# An antibody against a Bacteroidota acyl-CoA thioesterase

## The starting design and how it sits

We begin with an antibody Fv set against the strands and neighboring loops of an acyl-CoA thioesterase from Bacteroidota. Every complex here is a computed model, and every binding outcome is a prediction drawn from it.

The target: MNQRILDSESRQFKVIFPNTLNSNDTLFGGKAMLWMDEVAYITATRFTRANMVTVSVEKIKFLTAVKSGTIAEIIGKVVRIRNATIEILVEIYVEEMYNENRKKAVEATFIFAAINNSNKPIAIDITKLKSDYSNLKN

The starting design: VH: QITLKESGPTLVKPTQTLTLTCTVSGFILPYHLIHWIRQPPGKALEWLGVIKNPIFLNYNAAFMSRLTITKDNSKNQVVLTMNNMDPVDTATYYCARGNDHDPERWYWGQGTLVTVSS VL: DIQMTQSPSSLSASVGDRVTITCKASQDIDDELAWYQQKPGKAPKLLIYDATSRHTGVPDRFSGSGYGTDFTFTISSLQPEDIATYFCQQYYTFSVTFGQGTKLEIK

Structure prediction before any mutation:
């Protein structure tokens, strides 16, 4: 396994408060997307050390409702690198505060592009990032 | 279902300003690049520009002096404004969602023909 | 900008013929090239992506090859419904560019 993928994996925890929920007492999808984008950005940046911008979000799955009084765990992992883009799988797990039950609530693939100071795409230099991540092109 | 639909005038007089609206659905607009692309009758496709947000916005150099692209995420709309229209700007105008590295994830609108004539 | 030079600009062939169209990129674009079919009044239809991969539902007679700068699109046995304009697209950069197109006609 490529150690750089493991080292760039990023994780955040959030407590779900009532003001983060929609009118049905579930996590508002827009807030979930913001949290996922932030974790994905951190993951992509830690992996590439390049200026990263989100260019699409694909394969979004809302698997279960996220309710007040739970802990959300947002996890980002590198799953693919192309010439100027990197794909980050982002998952949200929810767990109860006082019970060890944990289940996946949301997943999506965030795609980031590497850019220069003029917002033009630049190549992600895999050879500069060390040889051990050659398996990331899938 | 991901959809994009171009709307606006089909006839514009020379020197007038064209405004076209791309209305989207089925995806979360703020996280995506939206391209504007045109095709003059019988000619090749011409890329006009791409927007994610006001900071990430690129225009084709040949058009940038008279082209403005804006995005209103609350309305699910991306707007193309092109000043000083000329008969050579007669074309079908498309909006498309796409990232640079997966054409299977590119989604095209049906296009709208804009004719520039007196 | 990456320029895509496509040839020929037009082509006339008989049903059953093998048809070949080429695109050359002004710089190395790896395999990040697509081939599209476009019929009058319609948006482009993706046929081939990543230089060699057929999009879902595309007949086996359509194929692509190449890597780097030189790319080839082939119709192994031309059918009457294949009358269209065909063009390549590079997506190596955000400023995507297109070949000028090849108008294909049946004799």
């Amino acid at each position: 396994m490529n150690q750089r993928i493991l080292d760039s994996e990023s994780r955040q925890f959030k407590v779900i408060f009532p003001n983060t929920l929609n009118s049905n007492d579930t996590l508002f999808g827009g807030k979930a997307m913001l949290w996922m984008d932030e974790v994905a950005y951190i993951t992509a940046t830690r992996f590439t050390r390049a200026n990263m911008v989100t260019v699409s979000v694909e394969k979004i799955k809302f698997l279960t409702a996220v309710k007040s009084g739970t802990i959300a765990e947002i996890i980002g992992k590198v799953v693919r690198i192309r010439n100027a883009t990197i794909e980050i799988l982002v998952e949200i797990y929810v767990e109860e505060m006082y019970n060890e039950n944990r289940k996946k609530a949301v997943e999506a693939t965030f795609i980031f592009a590497a850019i220069n100071n003029s917002n033009k795409p630049i190549a992600i230099d895999i050879t500069k990032l060390k040889s051990d991540y050659s398996n990331l092109k899938n | 279902q991901i959809t994009l639909k171009e709307s606006g005038p089909t006839l514009v007089k020379p020197t007038q300003t064209l405004t076209l609206t791309c209305t989207v659905s089925g995806f979360i607009l703020p996280y995506h690049l939206i391209h504007w692309i045109r095709q003059p009758p019988g000619k090749a496709l011409e890329w006009l520009g791409v927007i994610k947000n006001p900071i990430f916005l690129n225009y084709n150099a040949a058009f940038m002096s008279r082209l403005t692209i804006t995005k209103d995420n609350s309305k699910n709309q991306v707007v193309l404004t092109m000043n000083n229209m000329d008969p050579v700007d007669t074309a079908t105008y498309y909006c498309a969602r796409g990232n640079d590295h997966d054409p299977e994830r590119w989604y095209w609108g049906q296009g709208t023909l804009v004719t520039v004539s007196s | 900008d990456i320029q895509m030079t496509q040839s020929p600009s037009s082509l006339s062939a008989s049903v059953g013929d093998r048809v070949t169209i080429t695109c050359k990129a002004s710089q190395d674009i790896d395999d990040e090239l697509a081939w599209y079919q476009q019929k009058p009044g319609k948006a482009p239809k993706l046929l081939i992506y990543d230089a060699t991969s057929r999009h879902t539902g595309v007949p086996d007679r359509f194929s692509g090859s190449g890597y780097g700068t030189d790319f080839t699109f082939t119709i192994s046995s031309l059918q009457p419904e294949d009358i269209a304009t065909y063009f390549c697209q590079q997506y190596y950069t955000f400023s995507v560019t297109f070949g000028q197109g090849t108008k294909l006609e049946i004799k």

H: and L: mark the antibody's heavy and light chains, each numbered sequentially. Residues without a prefix belong to the target.

In CDR-H1, H:Tyr31 and H:Leu33 form backbone hydrogen bonds with the strand carrying Val55 and Ser56. H:Phe56 and L:Phe94 cover nonpolar side chains nearby. CDR-H3 reaches Glu58, Arg82 and Glu87, while acidic light-chain residues gather around Arg82. This is our first working design, the one we change and compare against until a variant outranks it.

## CDR-L3 and the surroundings of Arg82

Our first step is L:Phe94→Tyr, and it ranks lower. This CDR-L3 phenylalanine rests against Val55, Ala113 and Pro121. Tyrosine adds a hydroxyl that may be unwelcome among such nonpolar neighbors, but the variant's placement is too uncertain to tell us its contacts. We keep phenylalanine.

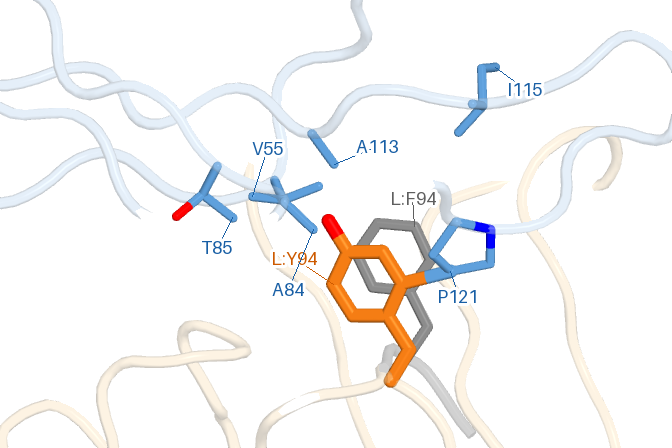
L:Phe94→Tyr near Val55, Ala113 and Pro121, with the old side chain gray, the new one orange and target residues blue. These views use one predicted model apiece and draw its polar contacts as dashes; only those that persist from model to model count as bonds in the text.

In CDR-H3, H:His101→Ser is predicted to be helpful. Histidine lies against Arg82 and Thr85, with a backbone hydrogen bond to Arg82. Serine preserves all that and adds a hydrogen bond to Thr85, although H:Asn58 loses its bond to Lys120. A small polar side chain seems to fit more easily here, and serine enters the working design.

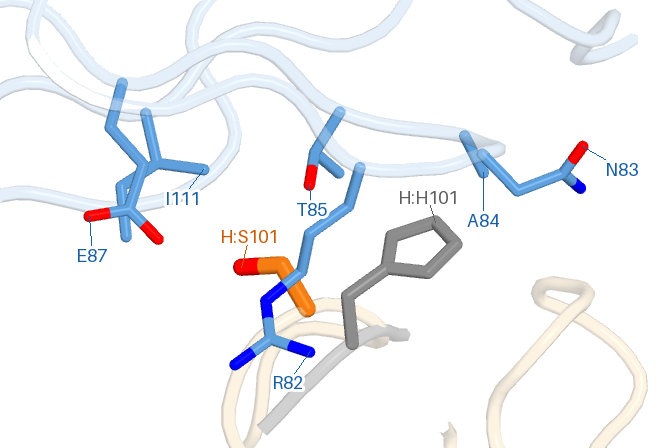
H:His101→Ser beside Arg82, Thr85, Glu87 and Ile111.

L:Asp50→Tyr, in CDR-L2, is inferior by the score. In the working design, aspartate forms salt bridges with Arg80 and Arg82, whereas tyrosine simply leans on Arg82. Some heavy-chain contacts shift too, but the likely cost is the lost charge pairing. Aspartate stays.

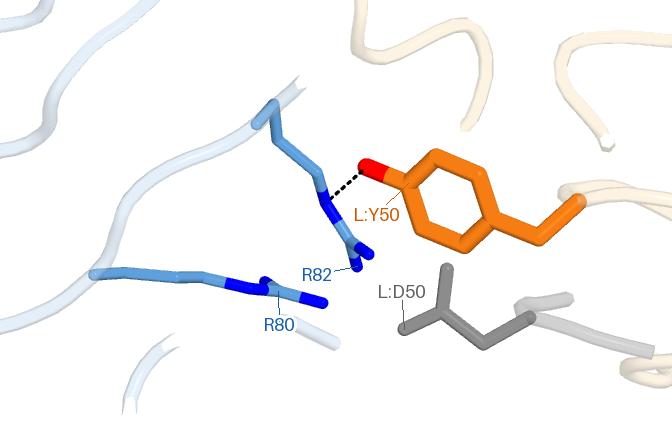
L:Asp50→Tyr facing Arg80 and Arg82.

Back in CDR-H3, H:Ser101→Asp ranks far lower. Serine hydrogen-bonds to Thr85, and with aspartate we get no reliable complex to compare. You might expect an acid to suit nearby Arg82, but Glu87 is also in this region, and a partly buried charge can be costly. That explanation remains a guess.

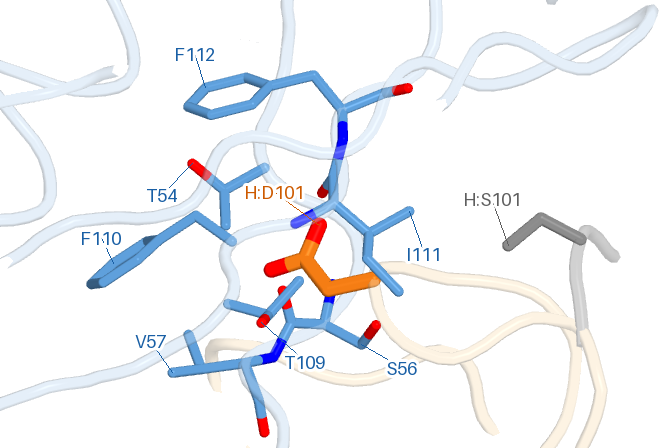
H:Ser101→Asp laid onto the earlier design's pose, with Thr54, Ser56, Val57 and Ile111.

The opposite charge, H:Ser101→Arg, is predicted to be harmful. Arginine reaches Ile111 and forms a salt bridge with Glu87, but gives up serine's hydrogen bonds and brings positive charge close to Arg80 and Arg82. Those costs probably outweigh the new bridge, and we hold on to serine.

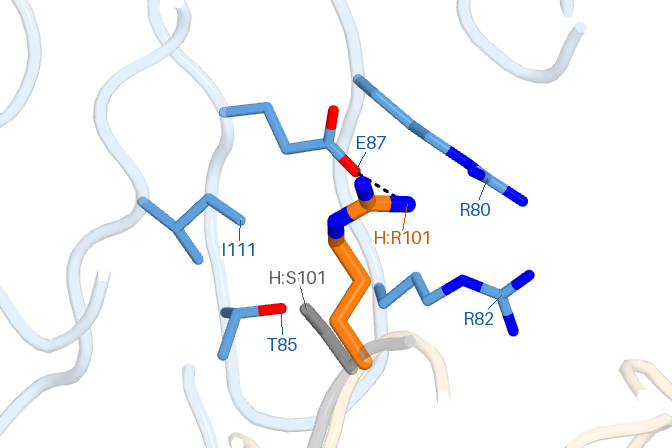
H:Ser101→Arg among Arg80, Arg82, Glu87 and Ile111.

## The aromatic contacts

With L:Phe94→Trp, the design ranks lower. Phenylalanine now touches Ala84, Thr85, Ala113 and Pro121, and tryptophan keeps these while adding Val55. The contacts alone don't explain the drop, though the larger ring may fit less comfortably.

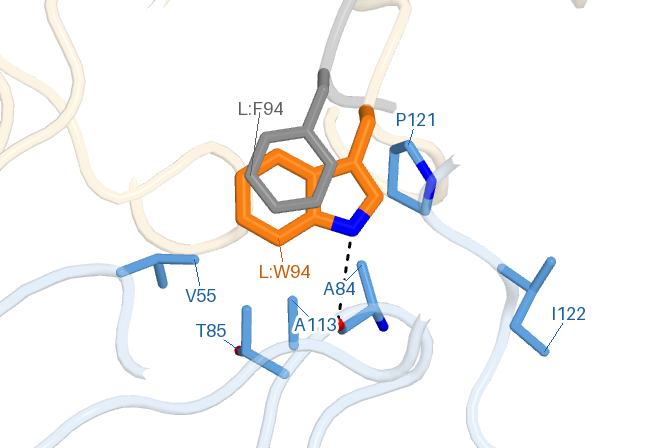
L:Phe94→Trp with Val55, Ala84, Thr85, Ala113 and Pro121.

Over in CDR-H1, H:Tyr31→Asp is far inferior by the score. Tyrosine lies across Met33, Asp37 and Val57 while its backbone pairs with that of Ser56. The variant cannot be placed with confidence. Plausibly, it suffers both from losing the ring and from bringing an acid toward Asp37.

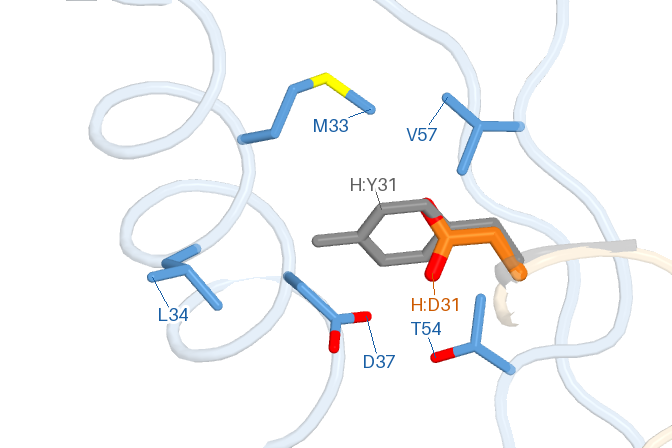
H:Tyr31→Asp laid onto the earlier design's pose, near Met33, Asp37 and Val57.

Our next step, L:Tyr92→Asn in CDR-L3, is predicted to be harmless, ranking about level with the working design. Either residue touches Asn83 and hydrogen-bonds to it through backbone and side chain, and the variant gains a salt bridge between L:Glu32 and Arg82. The ring looks dispensable, but without a clear gain we retain tyrosine.

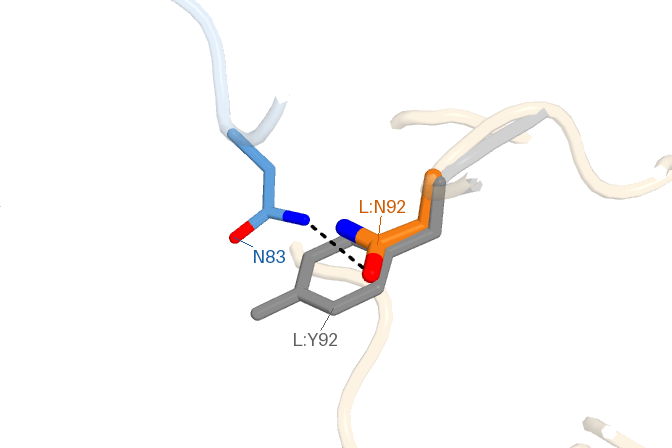
L:Tyr92→Asn next to Asn83.

We return to L:Phe94→Tyr, now with H:Ser101 present, and it is inferior by the score. Where phenylalanine meets Ala84, Thr85, Ala113 and Pro121, tyrosine meets only Pro121. This suggests that the hydroxyl keeps the ring from settling into the patch. Phenylalanine remains.

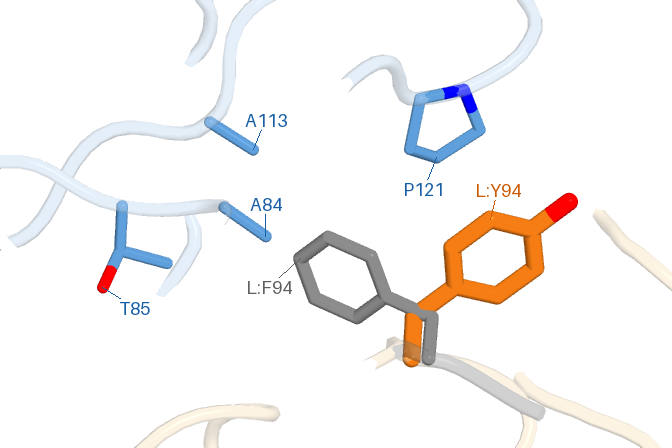
L:Phe94→Tyr with Ala84, Thr85, Ala113 and Pro121.

In CDR-H2, H:Phe56→Ser is predicted to be very harmful. The ring spans a hydrophobic surface made of Val53, Val55, Ala113, Ile115 and Pro121. No trustworthy arrangement emerges with serine, which is presumably too small and polar to cover it. We keep this phenylalanine too.

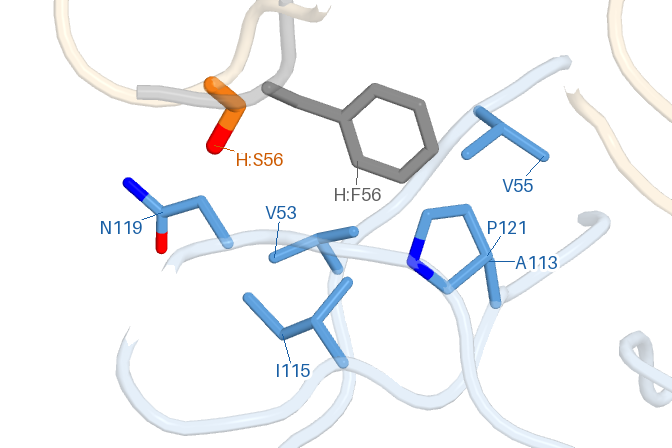
H:Phe56→Ser beside Val53, Val55, Ala113, Ile115 and Pro121.

## CDR-H3 and CDR-H2 along the strands

Now take H:Ser101→Tyr, which ranks lower. Tyrosine retains the backbone bond to Arg82 and touches Ile111, but the hydrogen bond to Thr85 goes, and CDR-H2 trades contacts with Pro121 for bonds to Asn119. Serine has outranked histidine, aspartate, arginine and tyrosine, which suggests a site suited to something small and uncharged.

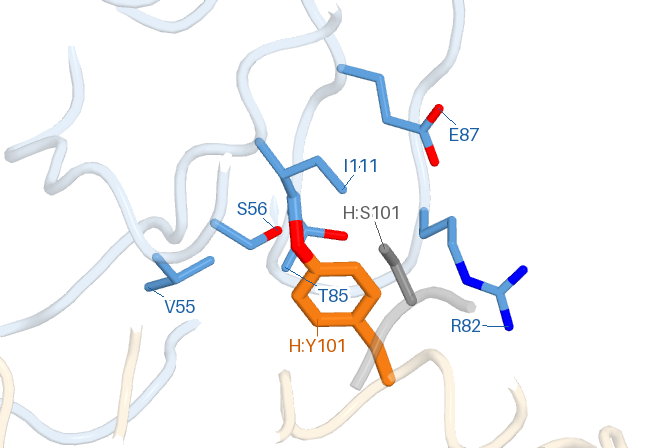
H:Ser101→Tyr near Arg82, Thr85, Glu87 and Ile111.

Further along CDR-H3, H:Arg105→Leu ranks far lower. Arginine rests against Glu58 but also sits near the positive Lys59, so removing its charge might look attractive. Yet leucine leaves the binding arrangement uncertain. Positive charge near Glu58 may matter more than repulsion from Lys59, and arginine stays.

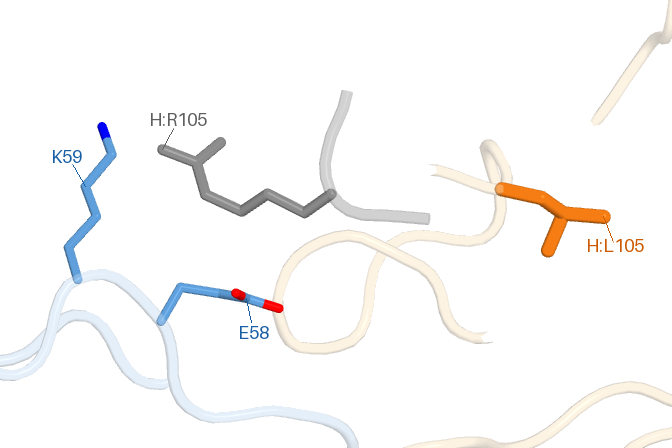
H:Arg105→Leu alongside Glu58 and Lys59.

H:Lys52→Ala, in CDR-H2, is far superior by the score. Lysine contacts Val53 and Thr54 and hydrogen-bonds to the Thr54 backbone. Alanine touches Val55 instead, while H:Asn53 takes over that bond and H:Ile55 meets Val53. Removing a long, charged side chain appears to let the loop settle against the strand, even though CDR-H1 loses hydrogen bonds to Val55 and Val57, and H:Arg105 no longer rests on Glu58. We carry alanine forward.

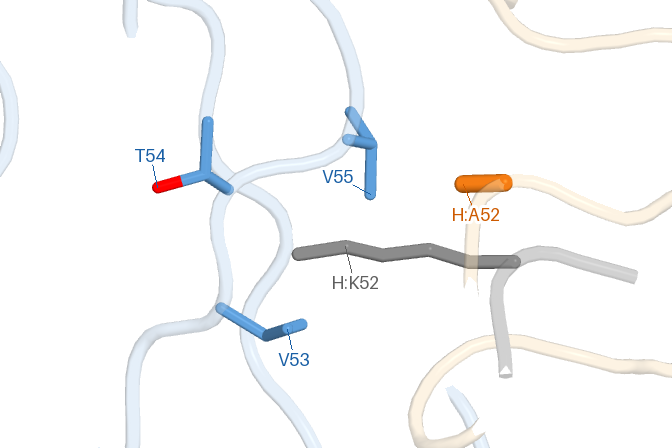
H:Lys52→Ala against Val53, Thr54 and Val55.

In CDR-H3, H:Asp100→Leu ranks higher. Aspartate only grazes Thr85 and Ile111, while leucine makes a backbone hydrogen bond to Arg82. Around it, H:Ser101 gains a backbone bond to Arg80 and H:Arg105 a salt bridge with Glu58. Against that, L:Asp50 loses its bridge to Arg80, and H:Asp102 approaches the like-charged Glu87. The benefit may come from a repositioned loop more than from leucine's own side chain. This change joins the working design.

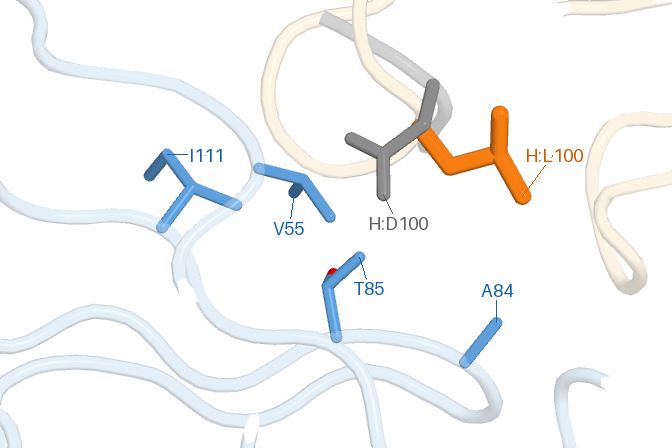
H:Asp100→Leu with Val55, Ala84, Thr85 and Ile111.

## The whole interface

The best design of the series carries H:Lys52→Ala + H:Asp100→Leu + H:His101→Ser. It ranks far higher than the start, and its interface is predicted with confidence.

Its sequence: VH: QITLKESGPTLVKPTQTLTLTCTVSGFILPYHLIHWIRQPPGKALEWLGVIANPIFLNYNAAFMSRLTITKDNSKNQVVLTMNNMDPVDTATYYCARGNLSDPERWYWGQGTLVTVSS VL: DIQMTQSPSSLSASVGDRVTITCKASQDIDDELAWYQQKPGKAPKLLIYDATSRHTGVPDRFSGSGYGTDFTFTISSLQPEDIATYFCQQYYTFSVTFGQGTKLEIK

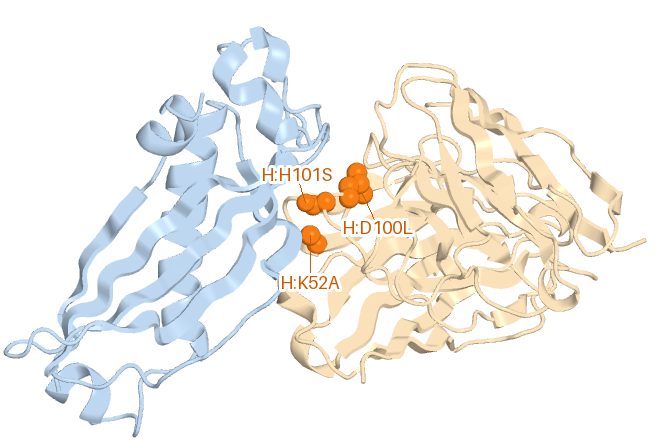
The final complex, with the target pale blue, the antibody pale orange and the side chains that differ from the start as orange spheres.

So what does this target want? The predictions favor aromatic cover for its nonpolar surfaces: H:Phe56 and L:Phe94 around Ala113 and Pro121, and H:Tyr31 over Met33 and Val57. They favor small residues at H:52, beside Val55, and at H:101, where serine ends up hydrogen-bonded to Arg80 and Glu87, with leucine preferred to aspartate at H:100. They also favor complementary charges, with L:Asp50 facing Arg82 and H:Arg105 facing Glu58. At L:92, either tyrosine or asparagine serves Asn83.

By the same predictions, we should avoid enlarging L:Phe94 or giving it a hydroxyl, putting bulk or charge at H:101, or giving up those charge pairs. The steepest predicted losses come from small polar residues in place of H:Tyr31 or H:Phe56, an acid at H:101, and leucine at H:105.